Nanobody variants against a DUF4176 domain-containing protein

The starting design is a 126-residue nanobody modelled against a DUF4176 domain-containing protein from Bacillota, where it sits across a patch of strands and loops.

Target sequence: MDKYLPIGSVVLLKNGTKRVMIYGRKQIHIETGKEWDYLACLYPEGNINEEFMYLFNHDQIDKVYYLGYRDDEEVKFVEENLK

Starting nanobody: QVQLQESGGGLVQPGSSLRLSCAASGFTFGFHEMHWVRQAPGKGPEWVSIIDPNSSFINYATSVKGRFSISRDNPSKTLYLQMNSLRPEDSAVYYCARDYYGDGVGGLRATGFEYRGQGTQVTVSS

In silico complex, binder last:
Amino acid sequence: MDKYLPIGSVVLLKNGTKRVMIYGRKQIHIETGKEWDYLACLYPEGNINEEFMYLFNHDQIDKVYYLGYRDDEEVKFVEENLK
Amino acid sequence: QVQLQESGGGLVQPGSSLRLSCAASGFTFGFHEMHWVRQAPGKGPEWVSIIDPNSSFINYATSVKGRFSISRDNPSKTLYLQMNSLRPEDSAVYYCARDYYGDGVGGLRATGFEYRGQGTQVTVSS
């Protein structure tokens, strides 16, 4: 699956046992200025608070459990803003 | 076990230079982003700099940009911070920190860093 996965996608990372849900893409880590492909929260807990936010790149994804909603609006957003 | 040991601090005059070192062990040093973080008395931690595993991404806090230089030597498992043109406001305990991958997720926790050392004191006084 090519990047970027839609927001709402549930994934497992290569070195993880806890699934996460993607809710941000092409994100800048504010403290360091480093860009990351994805920002996610814990699945199924959701966005509990700022302590449980995770950054990773596309190549760290091991398995996609659920692909988030994708329609013409999402496809157009990705092409115009993320690629 | 992750071990980080900082050294190279001291008492210096404004405008001086110091080179900090961080000796790492207990993990595959070359696979991890490394950071310098400093903490002045009565203040919270302040992020200073990042370097990725192959040194292709490097960044600094605006307060030190142009004066500090981060580097690493992966074979010797050592992280460095060259600090030039030191100012009194640079006085702090300096810690090296590893990227934090806790919580069973396998991704970088967006807040927080993993400290294991005692830090090294840098004091810049007029």

Numbering is sequential along each chain and follows no antibody scheme. The binder's CDR3 makes backbone-to-backbone hydrogen bonds with target T17, K18, M53 and L55, and lays side chains against target W36 and Y54. CDR2 and framework W47 cover the target's E31 to K34 stretch, while E33 in CDR1 forms a salt bridge with target K34.

All structures and outcomes here reflect a computational model's view of the interface, and none is a laboratory measurement. Each variant is made from, and compared with, the best design so far, called the baseline.

1. Q: What does A110R in CDR3 do?

A: Predicted affinity falls. A110 nestles against target M53 and L55, and its backbone hydrogen-bonds to target H29 and M53. With arginine, the model cannot place the binder reliably, perhaps because such a close approach leaves no room for a long, charged side chain.

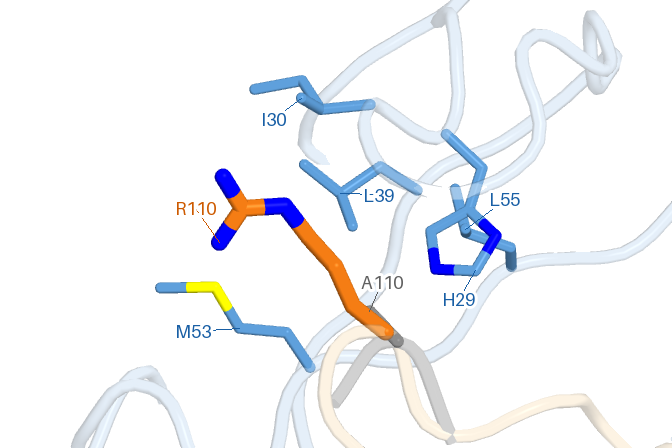
A110R beside target H29, M53 and L55, with the old side chain gray, the new one orange and target residues blue. These views use one predicted model apiece and draw its polar contacts as dashes; the description keeps to bonds found in a majority of the models.

2. Q: How does Y101M in CDR3 fare?

A: The variant is less likely to bind, by the model. Y101 only grazes target W36, yet the methionine variant has no dependable pose. So faint a contact does not explain the loss.

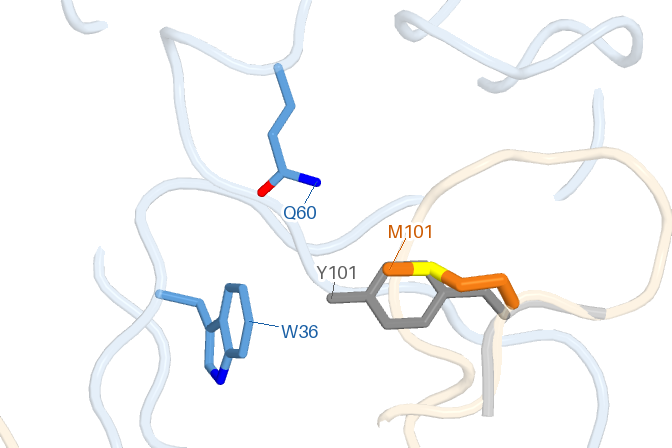
Y101M with target W36 and Q60.

3. Q: What follows from T111N in CDR3?

A: The predicted effect is negative. T111 hydrogen-bonds to the backbone of target E50, and with asparagine the binder's placement becomes uncertain. Asparagine can also donate a hydrogen bond, but its reach and geometry may suit this site less well.

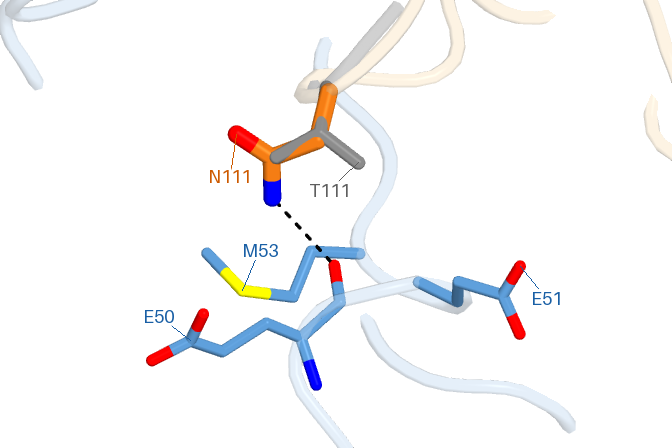
T111N near target E50, E51 and M53.

4. Q: What happens when CDR3 takes both G106A and G107P?

A: Predicted affinity falls sharply. G106 skims target L13, N15, G16 and Q60, and G107 skims target L13, Y54 and L55. The variant yields no trustworthy complex. The loop may need backbone angles that glycine allows, though neither edit can be blamed individually.

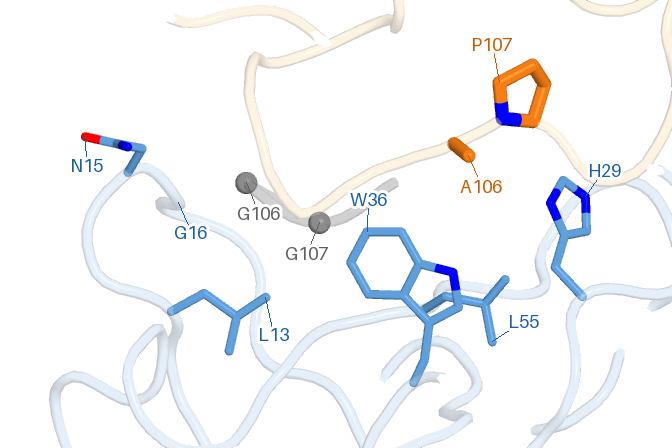
G106A and G107P laid onto the baseline's pose, with target L13, N15, G16 and L55.

5. Q: What is the effect of L108Y in CDR3?

A: Binding becomes less likely, by the model. L108 rests against target W36 and shares a backbone hydrogen bond with target L55. The tyrosine variant cannot be positioned with confidence, suggesting that its ring is too bulky for this spot.

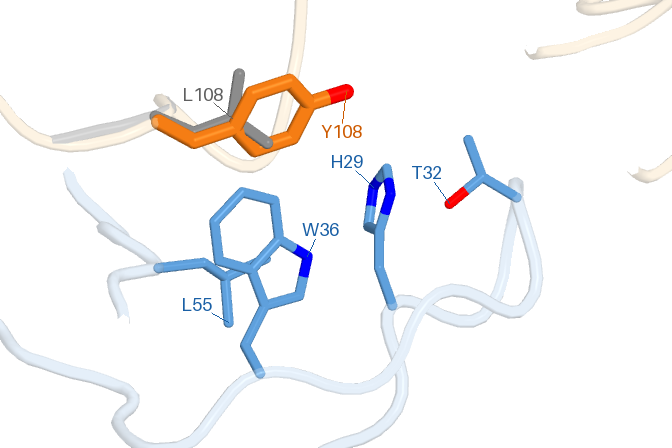
L108Y among target H29, T32, W36 and L55.

6. Q: How does F57L in CDR2 compare with the baseline?

A: The predicted effect is strongly negative. F57 lies against target G33 and K34, whereas leucine leaves the pose unresolved. A flat ring plausibly covers the exposed backbone at a glycine better than a branched side chain can.

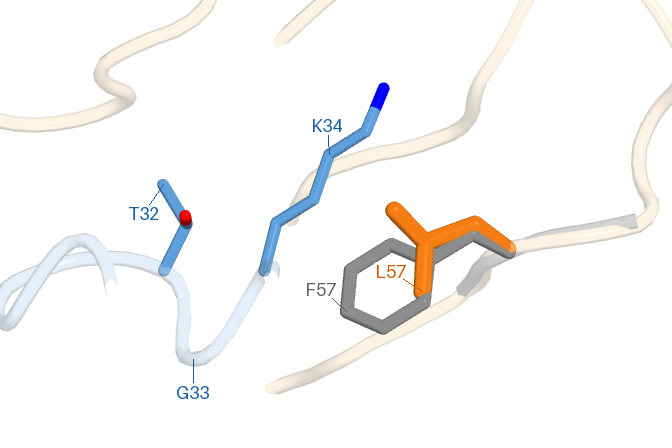
F57L superimposed on the baseline's pose, beside target T32, G33 and K34.

7. Q: What comes of pairing D103L with L108Y in CDR3?

A: By the model, this variant is far less likely to bind. In the baseline, D103 touches and hydrogen-bonds to target Y54, and L108 meets target W36 and L55. No reliable arrangement emerges after the edits. Since L108Y alone costs less, D103L appears to add harm, possibly because leucine's side chain cannot hydrogen-bond.

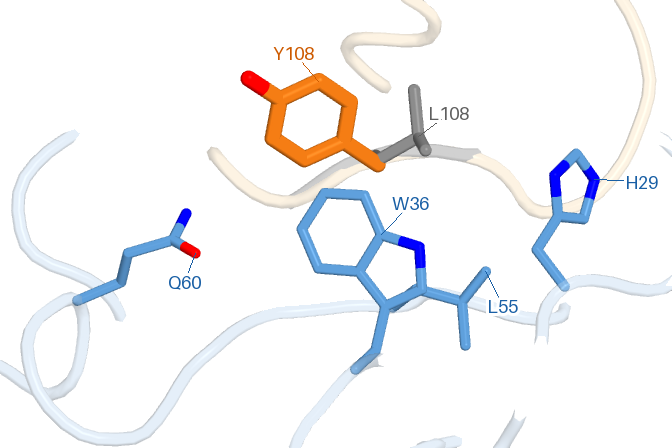
The L108Y edit of this pair, with target H29, W36, L55 and Q60.

8. Q: What do E33D in CDR1 and F113H in CDR3 do together?

A: Predicted affinity rises. The shorter D33 keeps the salt bridge to target K34 but gives up glutamate's packing against target K34 and W36. H113 hydrogen-bonds to target E31, where phenylalanine simply packed, and a polar ring may suit that acidic neighbour better. Either edit could account for the gain, and both enter the baseline.

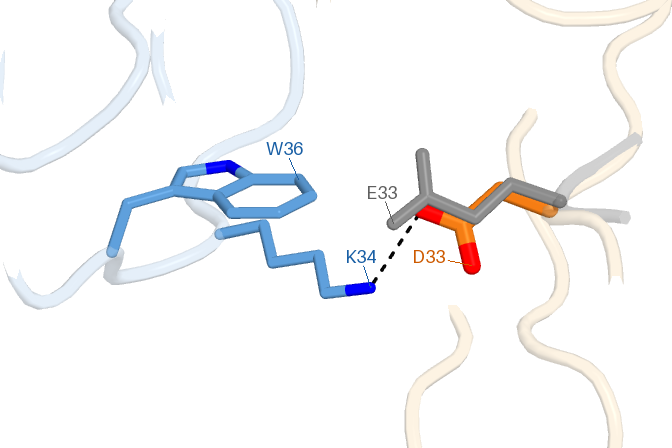
E33D beside target K34 and W36.

9. Q: How does this baseline respond to F57T in CDR2?

A: There is a large fall in predicted affinity. Without the ring that covers target G33 and K34, the model finds no convincing placement. Threonine, smaller and more polar, probably offers too little flat surface.

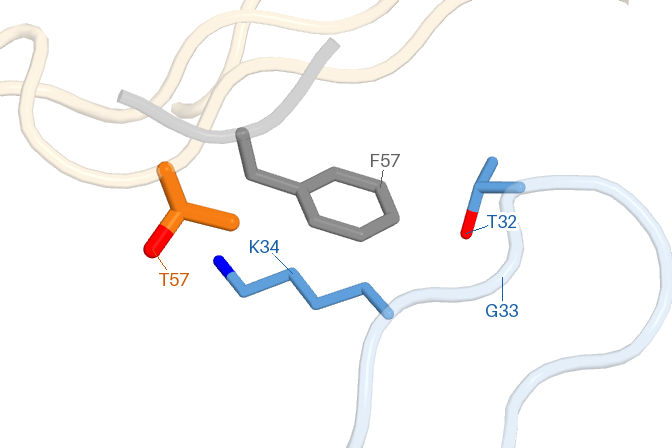
F57T with target T32, G33 and K34.

10. Q: What about F57G at the same position?

A: The variant is much less likely to bind, by the model. Glycine removes the side chain that meets target G33 and K34, and the pose is again uncertain. Leucine, threonine and glycine all fare badly, which points to a need for the aromatic ring.

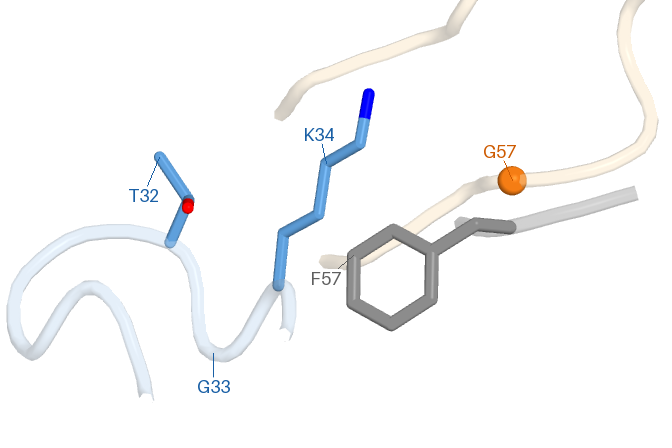
F57G with target T32, G33 and K34.

11. Q: What results from D52Y in CDR2 together with L108V in CDR3?

A: The predicted effect is large and negative. Y52 presses against target K34, which aspartate only brushed. V108 keeps the contact with target W36 and the backbone bond to target L55, but lacks the packing against L55 that leucine has in this baseline. Binder R109 also loses a salt bridge to target E51. Replacing an acid with a bulky ring beside a lysine may be costly, but this variant cannot separate the edits.

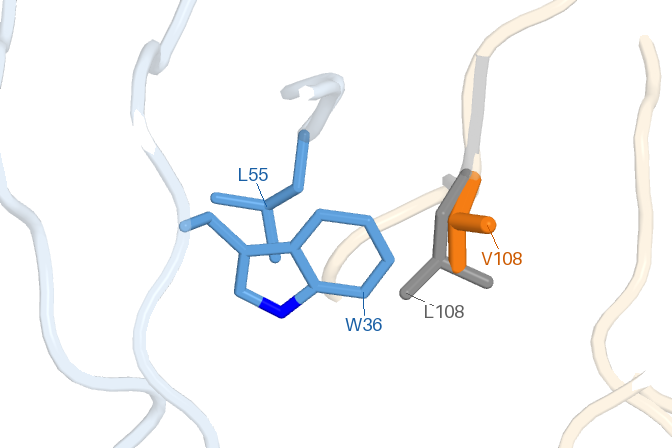
The L108V edit of this pair, with target W36 and L55.

12. Q: What does G102D in CDR3 do?

A: Predicted affinity rises sharply. Glycine hardly reaches target Y54, while D102 both packs against it and hydrogen-bonds to it. Neighbouring D103 gives up those same interactions, and binder R109 shifts its packing from target E51 to F52. Position 102 may be the better place from which to offer a carboxylate to the tyrosine hydroxyl. G102D joins the baseline.

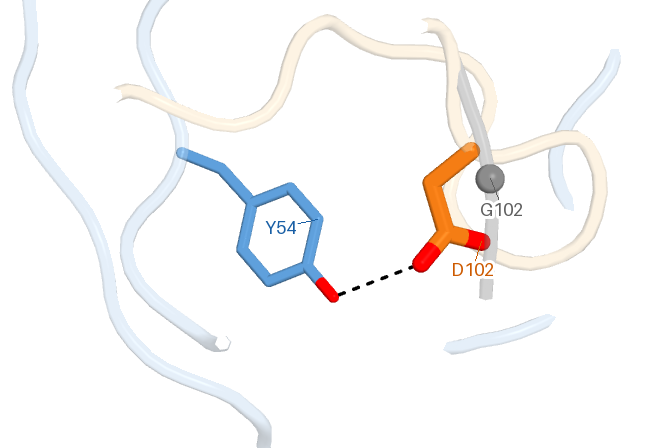
G102D beside target Y54.

13. Q: How do G107R and L108V fare together in CDR3?

A: Binding is far less likely, by the model. G107 lightly touches target L13 and Y54, whereas arginine only grazes target Q60. V108 lacks leucine's packing against target W36 and its backbone bond to target L55, retaining just faint contact with target Y54 and L55. A large residue replacing glycine may push this segment out of place.

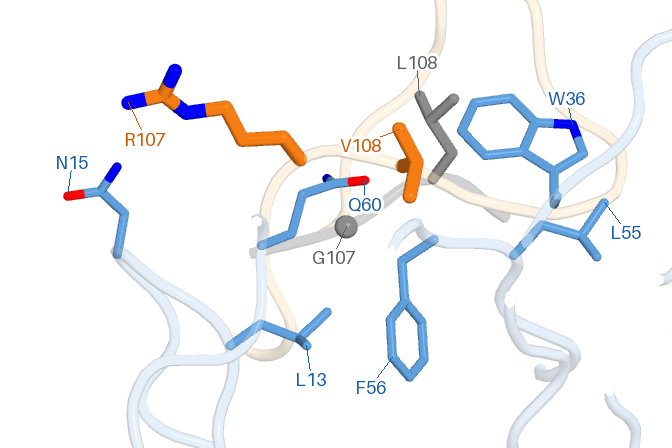
G107R and L108V with target L13, W36, L55 and Q60.

14. Q: What is the effect of D103E in CDR3?

A: Predicted affinity is essentially unchanged. In this baseline D103 only brushes target N15 and G16, and glutamate does likewise. With the charge kept and so little contact, the extra length seems unimportant. The baseline retains D103.

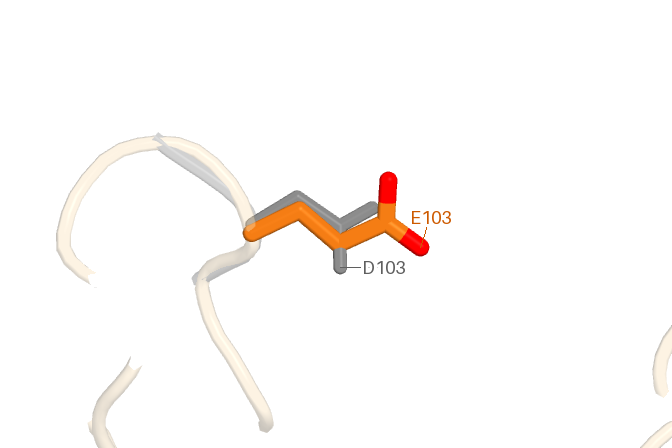
D103E, with no target residue near enough to be drawn.

15. Q: What happens with N59Y in CDR2 and G104A in CDR3?

A: The predicted effect is strongly negative. Y59 trades asparagine's hydrogen bond to the backbone of target T32 for packing against target T32 and G33. A104 keeps glycine's backbone bonds to target T17 and K18. The lost bond may matter, or alanine may strain the loop; the two are not tested apart.

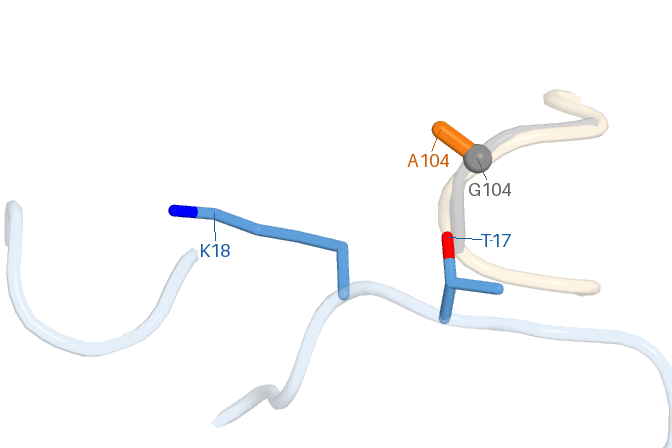
G104A beside target T17 and K18.

16. Q: What does L108V in CDR3 do on its own?

A: The variant is more likely to bind, by the model, and L108V is kept. Like leucine, valine rests against target W36 and bonds through its backbone to target L55, so the contacts do not explain the gain. A compact side chain may fit more easily, consistent with the loss seen for tyrosine. This result implicates G107R in variant 13, which shares this baseline, and less directly D52Y in variant 11.

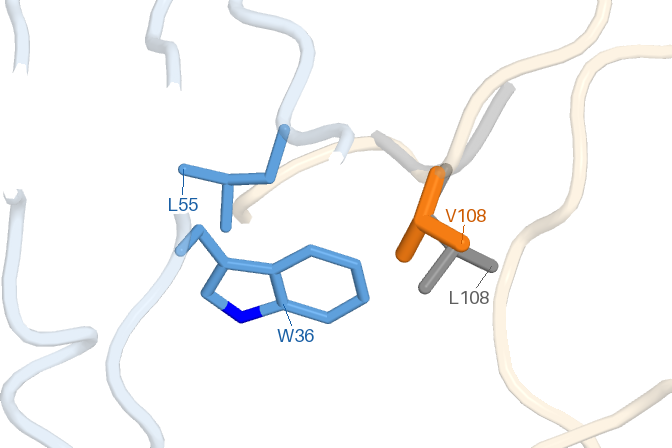
L108V beside target W36 and L55.

The best design overall carries E33D, G102D, L108V and F113H. Its predicted affinity is far above that of the start, and the model is confident in its interface.

Final nanobody: QVQLQESGGGLVQPGSSLRLSCAASGFTFGFHDMHWVRQAPGKGPEWVSIIDPNSSFINYATSVKGRFSISRDNPSKTLYLQMNSLRPEDSAVYYCARDYYDDGVGGVRATGHEYRGQGTQVTVSS

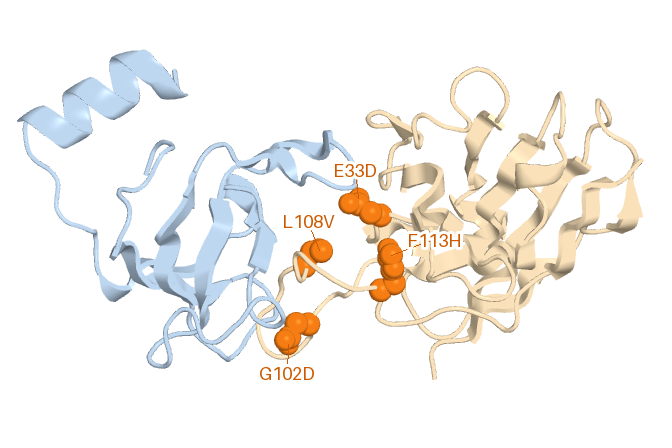
The whole final complex, with the target pale blue, the binder pale orange and the side chains that differ from the start as orange spheres.

The predictions favor a binder whose CDR3 lies close along the target's backbone. G104 bonds to target T17 and K18, V108 to target L55, A110 to target M53, and T111 to target E50. Among side chains, they favor aspartate at 102 facing target Y54, which binder V105 and R109 also contact. They also favor a compact hydrophobic residue at 108 against target W36, a small one at 110 and threonine at 111. With D102 present, position 103 accepts either acid.

Outside CDR3, the favored design has an aromatic ring at 57 over target G33 and K34, and an acid at 33 paired with target K34. Binder W47, I50 and N59 surround target T32. Histidine at 113 is supported only together with D33, and its bond to target E31 is not among the final contacts.

The predictions argue against bulky residues at binder positions 108 and 110, non-aromatic replacements for F57, methionine at 101 and asparagine at 111. On the less direct evidence of paired edits, they also favor keeping the glycines at 104, 106 and 107 and avoiding tyrosine at 52 and 59.